Side-chain replacements in a minibinder against FliJ

The target is the flagellar FliJ protein from Buchnera aphidicola.

Target sequence: MRNKNVIFSILEKREKFKLINDIVKIKNLYEKKTKDIQQLKILNNYQSEYIKTIQMKKILGIHINQWKNYNNFISVLQKIIIDNKRMINRNQKIIEENLKKWFIRHNKIKYWKNLNIKNSKKILQIKKIKQQICSDNYAQLESIKKGDYFNVKNY

Starting binder: MEEEKDFEKEMAEDFIKYMVRRYKKKGSKEEIIEILSPLYGHLMQEFFGSKEEFLEVILKELE

Structure prediction before any mutation:
């Protein structure tokens, strides 16, 4: 019959290996999120400066064709910014999903550890009971020997 | 009269140069190209004839 502690340890090791993979995935996702947020900040700054530039040129007088071109490019910048925000949102949802997987796996590791500890306590308790029985039997045998010394001499 | 396409292309190139400058000291050429390559999809339809043309602007600014 196999030792339950060996089984629990094997299952714990398998979950720990999978946990490492979860951590790597989460790390890569946070790195991508950080890069996307930095790019969004750069894009927002560019758009803000671009709009200020156009408004200054509007005050100084601009040709209608230039106004049309500036507005077209603002529309392109808005599309880029919207797509960047969408990617950040998608990445955040994936991070949340992987954090849930990590947390579930972390709890499985705890579960196997607790089962191992509980089983080890049972084994120790059984050993203590067996040792107490052996000690009681030995003390009883010693008491019998003291009486038997008295009787053995009659053989 | 100045061609609207030349003016629009200049705006797109100025934007790409700005983006490259913001990343220039923060990564390798390969990393910067990877980060900025998605911008081609938004810019190709109006401003650049090819992906090579877009990449040339990035590479020149990185020199």
């Amino acid at each position: 019959m196999r030792n339950k502690n060996v089984i629990f340890s094997i299952l714990e090791k398998r979950e720990k290996f999978k946990l490492i993979n979860d951590i790597v995935k989460i790390k890569n996702l946070y790195e991508k999120k950080t890069k996307d947020i930095q790019q969004l900040k750069i894009l927002n700054n560019y758009q803000s400066e671009y709009i200020k530039t156009i408004q200054m040129k509007k005050i100084l007088g601009i040709h209608i064709n230039q106004w049309k071109n500036y507005n077209n490019f603002i529309s392109v910048l808005q599309k880029i910014i919207i797509d960047n925000k969408r990617m950040i949102n998608r990445n955040q949802k994936i991070i949340e999903e992987n954090l849930k997987k990590w947390f579930i796996r972390h709890n499985k590791i705890k579960y196997w550890k607790n089962l191992n500890i509980k089983n080890s306590k049972k084994i120790l308790q059984i050993k203590k009971i067996k040792q107490q029985i052996c000690s009681d039997n030995y003390a009883q045998l010693e008491s019998i020997k003291k009486g038997d010394y008295f009787n053995v001499k009659n053989y | 009269m100045e061609e609207e396409k030349d003016f629009e292309k200049e705006m797109a190139e100025d934007f790409i140069k700005y983006m490259v400058r913001r990343y220039k000291k923060k990564g390798s050429k390969e990393e910067i190209i990877e980060i900025l390559s998605p911008l081609y999809g938004h810019l190709m339809q109006e401003f650049f004839g090819s992906k090579e043309e877009f990449l040339e602007v990035i590479l020149k600014e990185l020199e």

Every structure and every effect on binding here is computed, drawn from a prediction model's assessment of the interface rather than from measurement.

Round 1. Can you tell whether F7H, in the binder's first helix, damages the interface?

Result: No, binding is predicted to hold. F7 rests against target N69 and Y70, whereas histidine finds no lasting partner, and binder M11 also loses target F73. These contacts seem dispensable, but with nothing gained, the starting design remains the current lead.

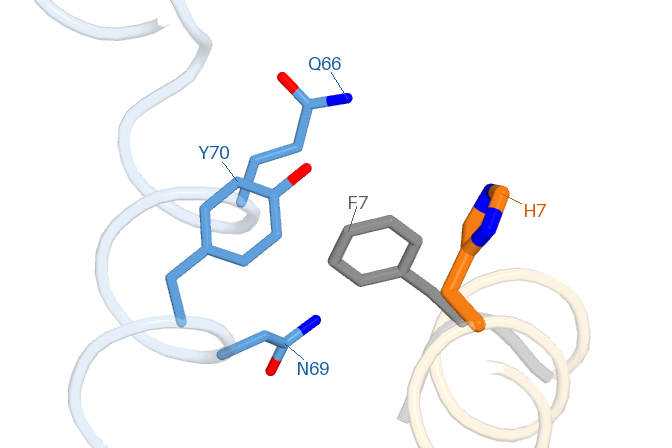
F7H beside target Q66, N69 and Y70, with the old side chain gray, the new one orange and target residues blue. Each close-up shows one of several predicted models, with close polar atoms joined by dashes; the discussion ignores those that don't recur across predictions.

Round 2. How does F7V alter the interaction with the target?

Result: The predicted interaction is essentially unaltered. The small valine only grazes target N69 and no longer reaches Y70, suggesting that this position can do without a ring. The current lead keeps F7.

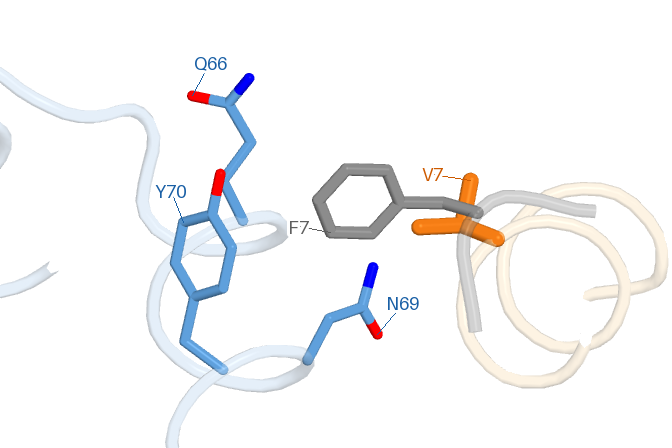
F7V beside target Q66, N69 and Y70.

Round 3. In what direction, if any, would E2K/M19F, both in the first helix, move binding?

Result: Sharply downward, by prediction. Binder E2 has no stable target contact, while M19 lies against target Q39, I42 and L43. The variant cannot be placed reliably. A rigid ring may fit poorly where flexible methionine sits, though the charge reversal could also contribute.

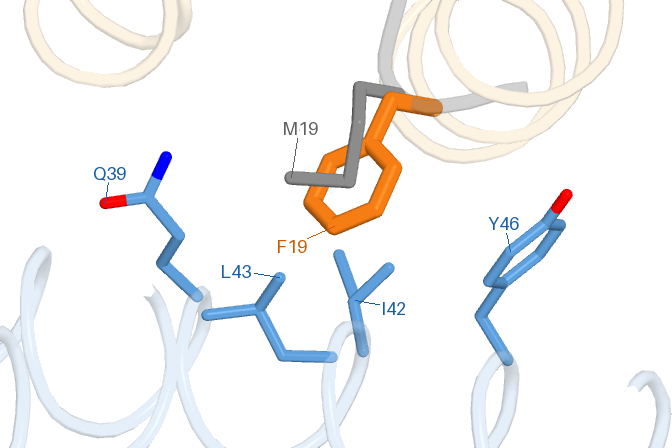
M19F with target Q39, I42, L43 and Y46.

Round 4. Is the interaction likely to be reinforced by F15L/Y18F, in the first helix?

Result: No, it is predicted to be badly undermined, with no dependable binding arrangement. Binder F15 nestles among target L43, Y46, F73, L77 and I80, and binder Y18 meets target I42 and Y46. Leucine may underfill that hydrophobic patch, but its effect cannot be separated from the loss of the tyrosine hydroxyl.

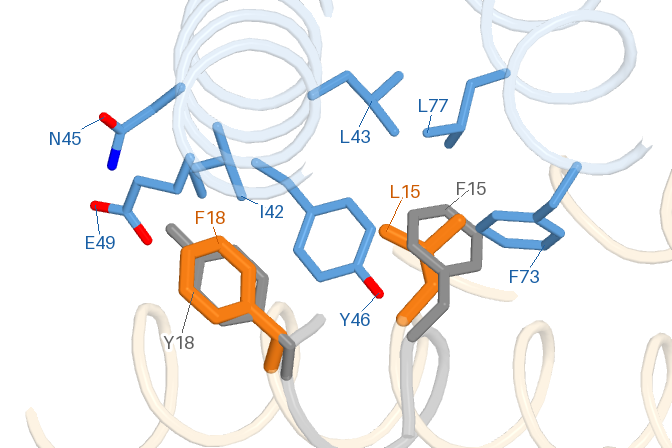
F15L/Y18F with target I42, L43, Y46, F73 and L77.

Round 5. Is A12L, in the first helix, expected to enhance or reduce affinity?

Result: It is expected to reduce it greatly. Binder A12 just brushes target F73, and with leucine there the binder's placement becomes uncertain. The likely reason is crowding in a space that suits a methyl group.

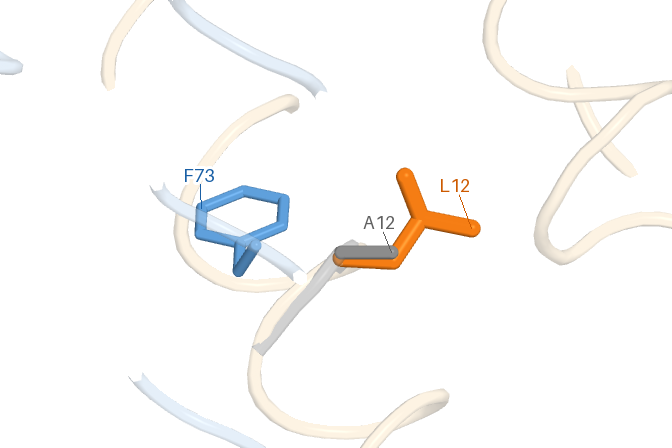
A12L next to target F73.

Round 6. Does R22I, in the first helix, enhance binding?

Result: No, computed binding is about the same. Isoleucine leans on target I42, as arginine does, so the charge appears unnecessary. Binder F15, Y18 and M19 lose touch with target I80, I42 and Q39, respectively, at no evident cost. The current lead keeps R22.

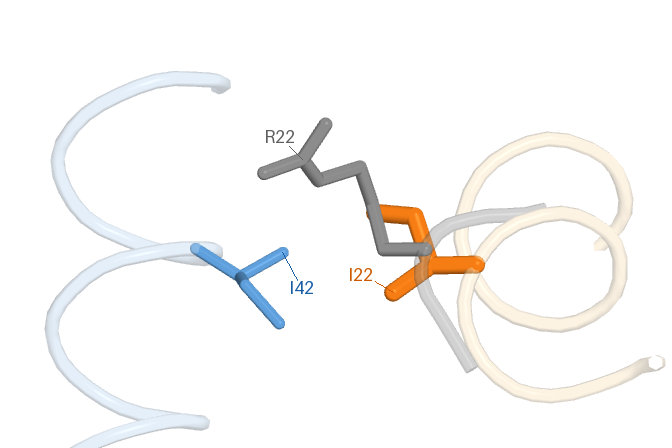
R22I next to target I42.

Round 7. Would you say that F7L/L39F, spanning the first and second helices, damages the interface?

Result: No, binding is expected to hold. Binder L7 keeps target N69 and Y70 and adds Q66, while binder F39 keeps target I80 and adds Q39. That glutamine gains a hydrogen bond with binder Y23 but loses binder M19. The added contacts bring no clear advantage, and neither replacement is kept.

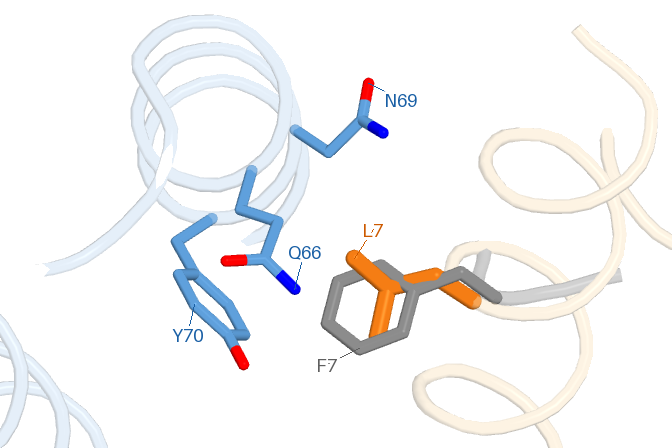
F7L with target Q66, N69 and Y70.

Round 8. What does F47Y, in a binder loop, do to the interaction?

Result: The modelled interaction is enhanced. F47 lies against target F73 and V76, while tyrosine retains only F73 and shows no new hydrogen bond to the target. Its hydroxyl might suit a partly exposed site, but the contacts do not explain the gain. F47Y enters the current lead.

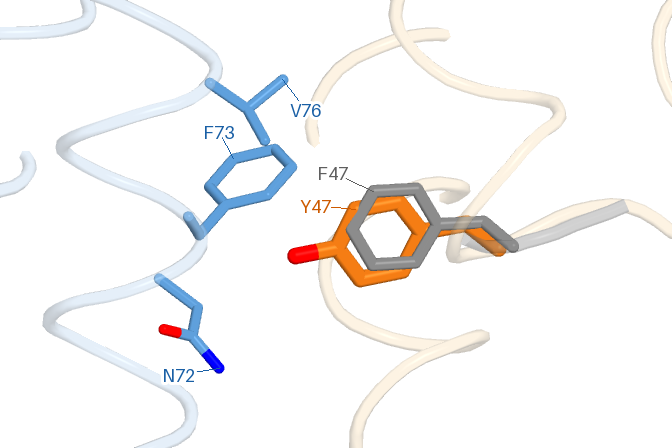
F47Y with target N72, F73 and V76.

Round 9. Which way, if at all, would L39Y/H42Y, in the second helix, move binding?

Result: Predicted binding stays put. Binder Y39 retains leucine's contact with target I80, reaches target L43 and hydrogen bonds to target Q39, which binder M19 no longer touches. Binder Y42, like histidine, meets target K79, I80 and D83 and hydrogen bonds to D83. The new bond may merely repay the cost of shedding water. The pair is set aside.

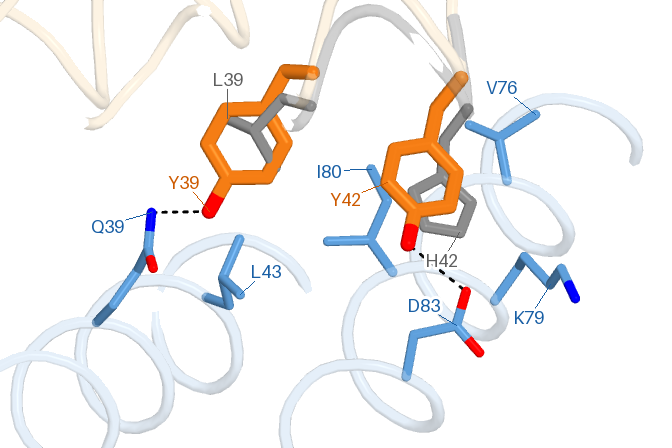
L39Y/H42Y with target Q39, L43, K79, I80 and D83.

Round 10. Is F15L/L43F, with a replacement in each of the first two helices, likely to reinforce the interaction?

Result: No, the prediction has it severely undermined, and no trustworthy complex emerges. Binder F15 again gives up the ring that spans the target's hydrophobic patch, while binder L43, which only skims target F73 and V76, grows bulkier. Both losing variants with F15L point toward that replacement, although crowding at binder position 43 is also possible.

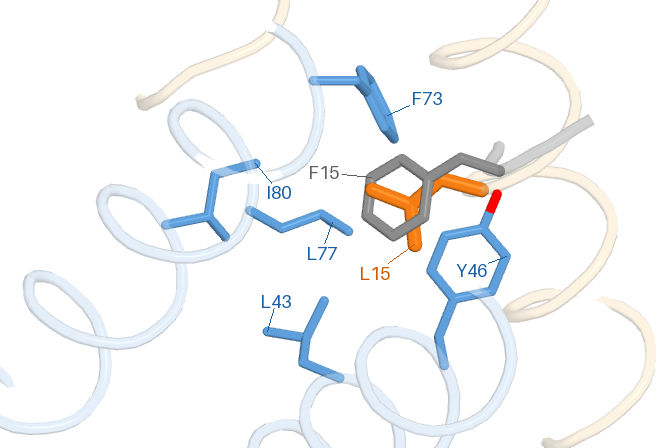
F15L with target L43, Y46, F73, L77 and I80.

Round 11. Should we expect L39W, in the second helix, to raise or lower affinity?

Result: It is expected to lower it steeply. Binder L39 touches target I80, but the tryptophan variant has no convincing placement. Since phenylalanine and tyrosine are tolerated here in paired replacements, the larger double ring probably exceeds the available room.

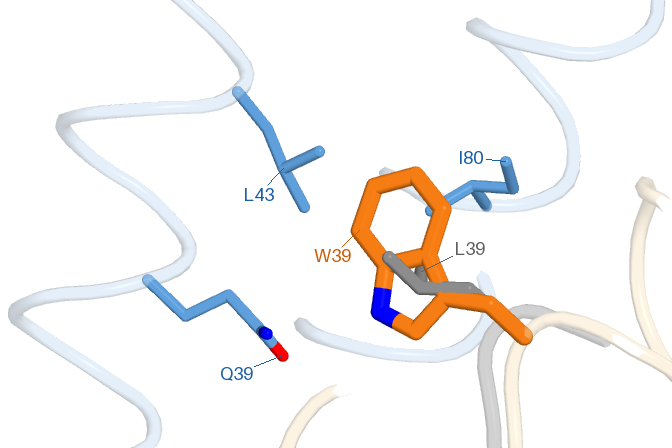
L39W laid onto the earlier design's pose, with target Q39, L43 and I80.

Round 12. Can you tell whether F15Y/Y47F, in the first helix and the loop, damages the interface?

Result: Yes, binding is predicted to suffer. The binder shifts to a different site: Y15 meets target L99, K100 and F103 instead of the patch around Y46 and F73, and binder residue 47 trades target F73 for W102 and H106. A hydroxyl may be unwelcome in the original hydrophobic patch, but the pair also undoes the helpful F47Y, so the cause is unresolved.

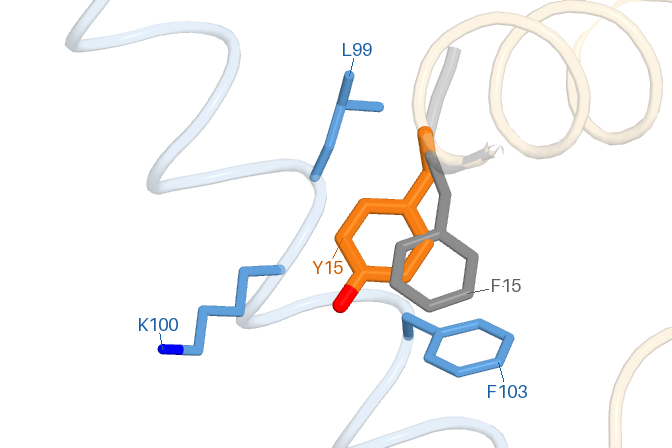
F15Y with target L99, K100 and F103, the old binder laid onto the new pose.

Round 13. How does M11I/H42Y, in the first and second helices, alter the interaction?

Result: The computed interaction is enhanced. Binder I11 keeps methionine's contacts with target N69, Y70 and F73 and adds Y50. Binder Y42 preserves histidine's contacts, including the hydrogen bond to target D83. Elsewhere, binder L43 settles against target F73, and binder Y47 against target V76. Branched isoleucine may fit the aromatic cluster more snugly, and H42Y brings no gain alongside L39Y, but neither replacement is tested alone. Both join F47Y in the current lead.

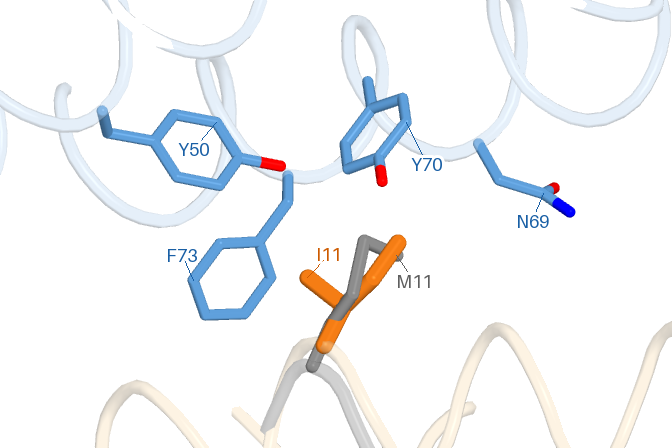
M11I with target Y50, N69, Y70 and F73.

Round 14. Does the loop replacement G27Y enhance binding?

Result: No, predicted binding is essentially unchanged. Binder G27 has no regular target partner, and tyrosine forms a hydrogen bond to target Q38. At the edge of the interface, water may compete well for such a bond. The current lead keeps glycine.

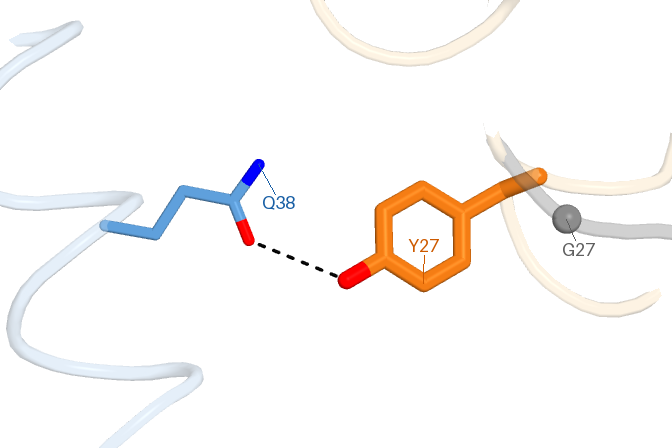
G27Y next to target Q38.

Round 15. In what direction, if any, would M19L/Y23I, in the first helix, move binding?

Result: Far downward, in the prediction. Binder M19 rests on target I42 and L43, and binder Y23 on target I42. With both replaced, the binder finds no reliable seat. The shorter, branched side chains may cover this surface poorly, though either could be responsible.

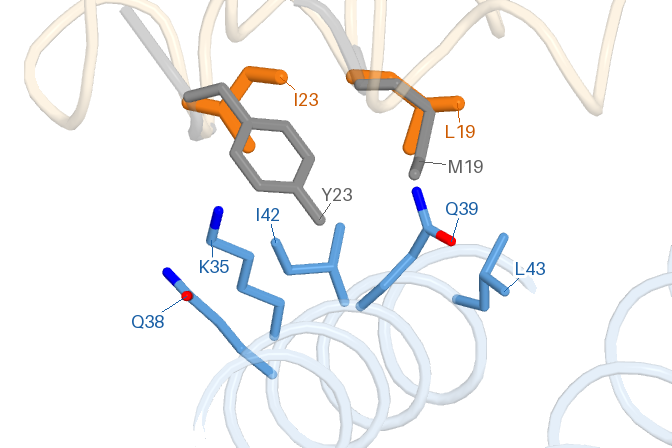
M19L/Y23I laid onto the earlier design's pose, with target K35, Q38, Q39, I42 and L43.

Round 16. Is the interaction likely to be reinforced by K26S, in a binder loop?

Result: No, it is predicted to be left as is. Lysine and serine both make only glancing contact with target Q38, so length and charge seem to matter little here. K26 stays.

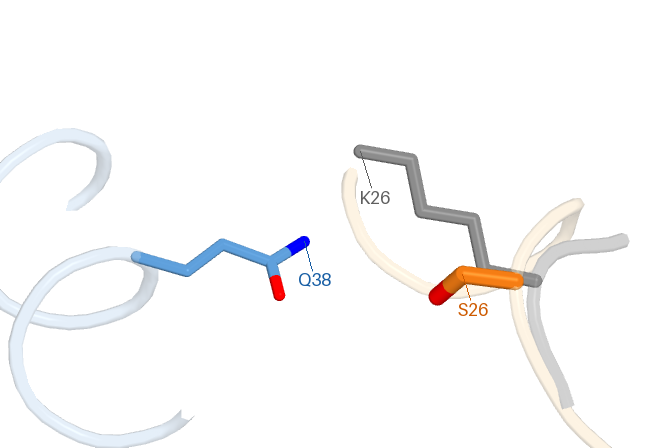
K26S next to target Q38.

Round 17. Is I16V, in the first helix, expected to be affinity-enhancing or affinity-reducing?

Result: It is expected to be neither. Neither side chain engages the target consistently, and trimming one carbon presumably leaves the binder's fold intact. The current lead is unchanged.

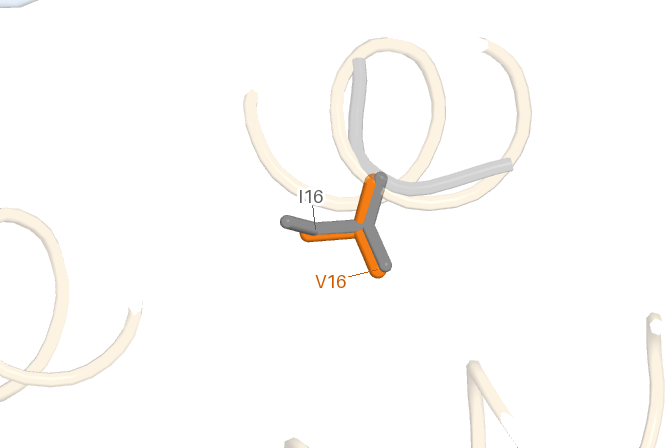
I16V, with no target residue close enough to be drawn.

Round 18. Does Y18I/Y42T, in the first and second helices, enhance binding?

Result: No, it greatly reduces predicted binding. Binder residue 18 keeps target Y46 but loses I42. Binder T42 scarcely reaches target D83, giving up tyrosine's hydrogen bond and its contacts with target K79 and I80. Lost reach is a plausible cause, though the share of each replacement is unknown.

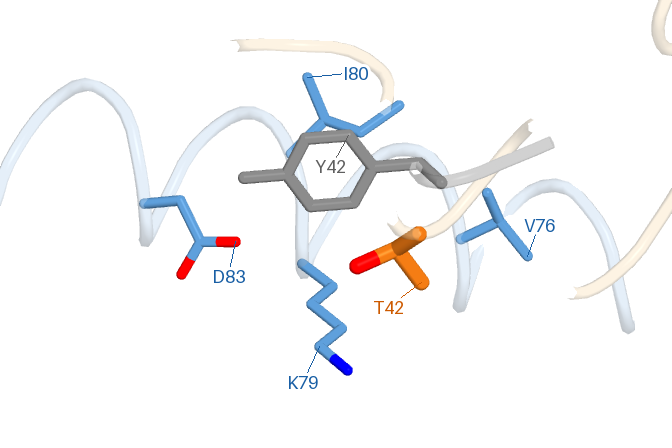
Y42T with target V76, K79, I80 and D83.

The best design overall comes from round 13 and carries M11I/H42Y/F47Y. Its interface is confidently modelled, and it is predicted to be far better than the starting binder.

Final binder: MEEEKDFEKEIAEDFIKYMVRRYKKKGSKEEIIEILSPLYGYLMQEYFGSKEEFLEVILKELE

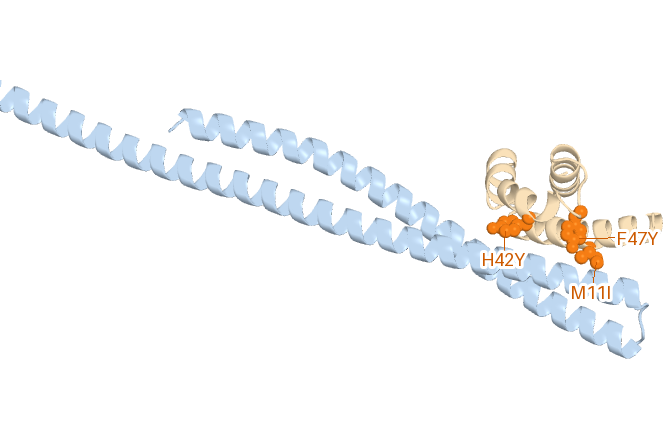
The whole final complex, with the target pale blue, the binder pale orange and the side chains that differ from the start as orange spheres.

So what does this target want from a binder? The predictions favor well-fitted, mostly hydrophobic side chains across its helical surface. On the binder's first helix, they favor phenylalanine at 15 against target L43, Y46, F73, L77 and I80, with isoleucine at 11 among target Y50, Y70 and F73. Binder Y18, M19 and Y23 cover target I42 and look worth preserving, although the evidence for all these positions comes from paired replacements.

Further along the binder, the predictions favor a ring at 42 that can lie against target K79 and I80 while hydrogen bonding to D83, as histidine and tyrosine both do. Binder position 39 accepts leucine or a single ring against target I80, and tyrosine is preferred to phenylalanine at binder position 47, beside target F73 and V76.

Binder positions 7, 16, 22, 26 and 27 tolerate the replacements tried, and extra hydrogen bonds to target Q38 or Q39 bring no predicted gain. The predictions argue against a bulky residue in place of binder A12, tryptophan at 39, pairs that replace F15 or M19, and shortening the side chains at 18 and 42 together.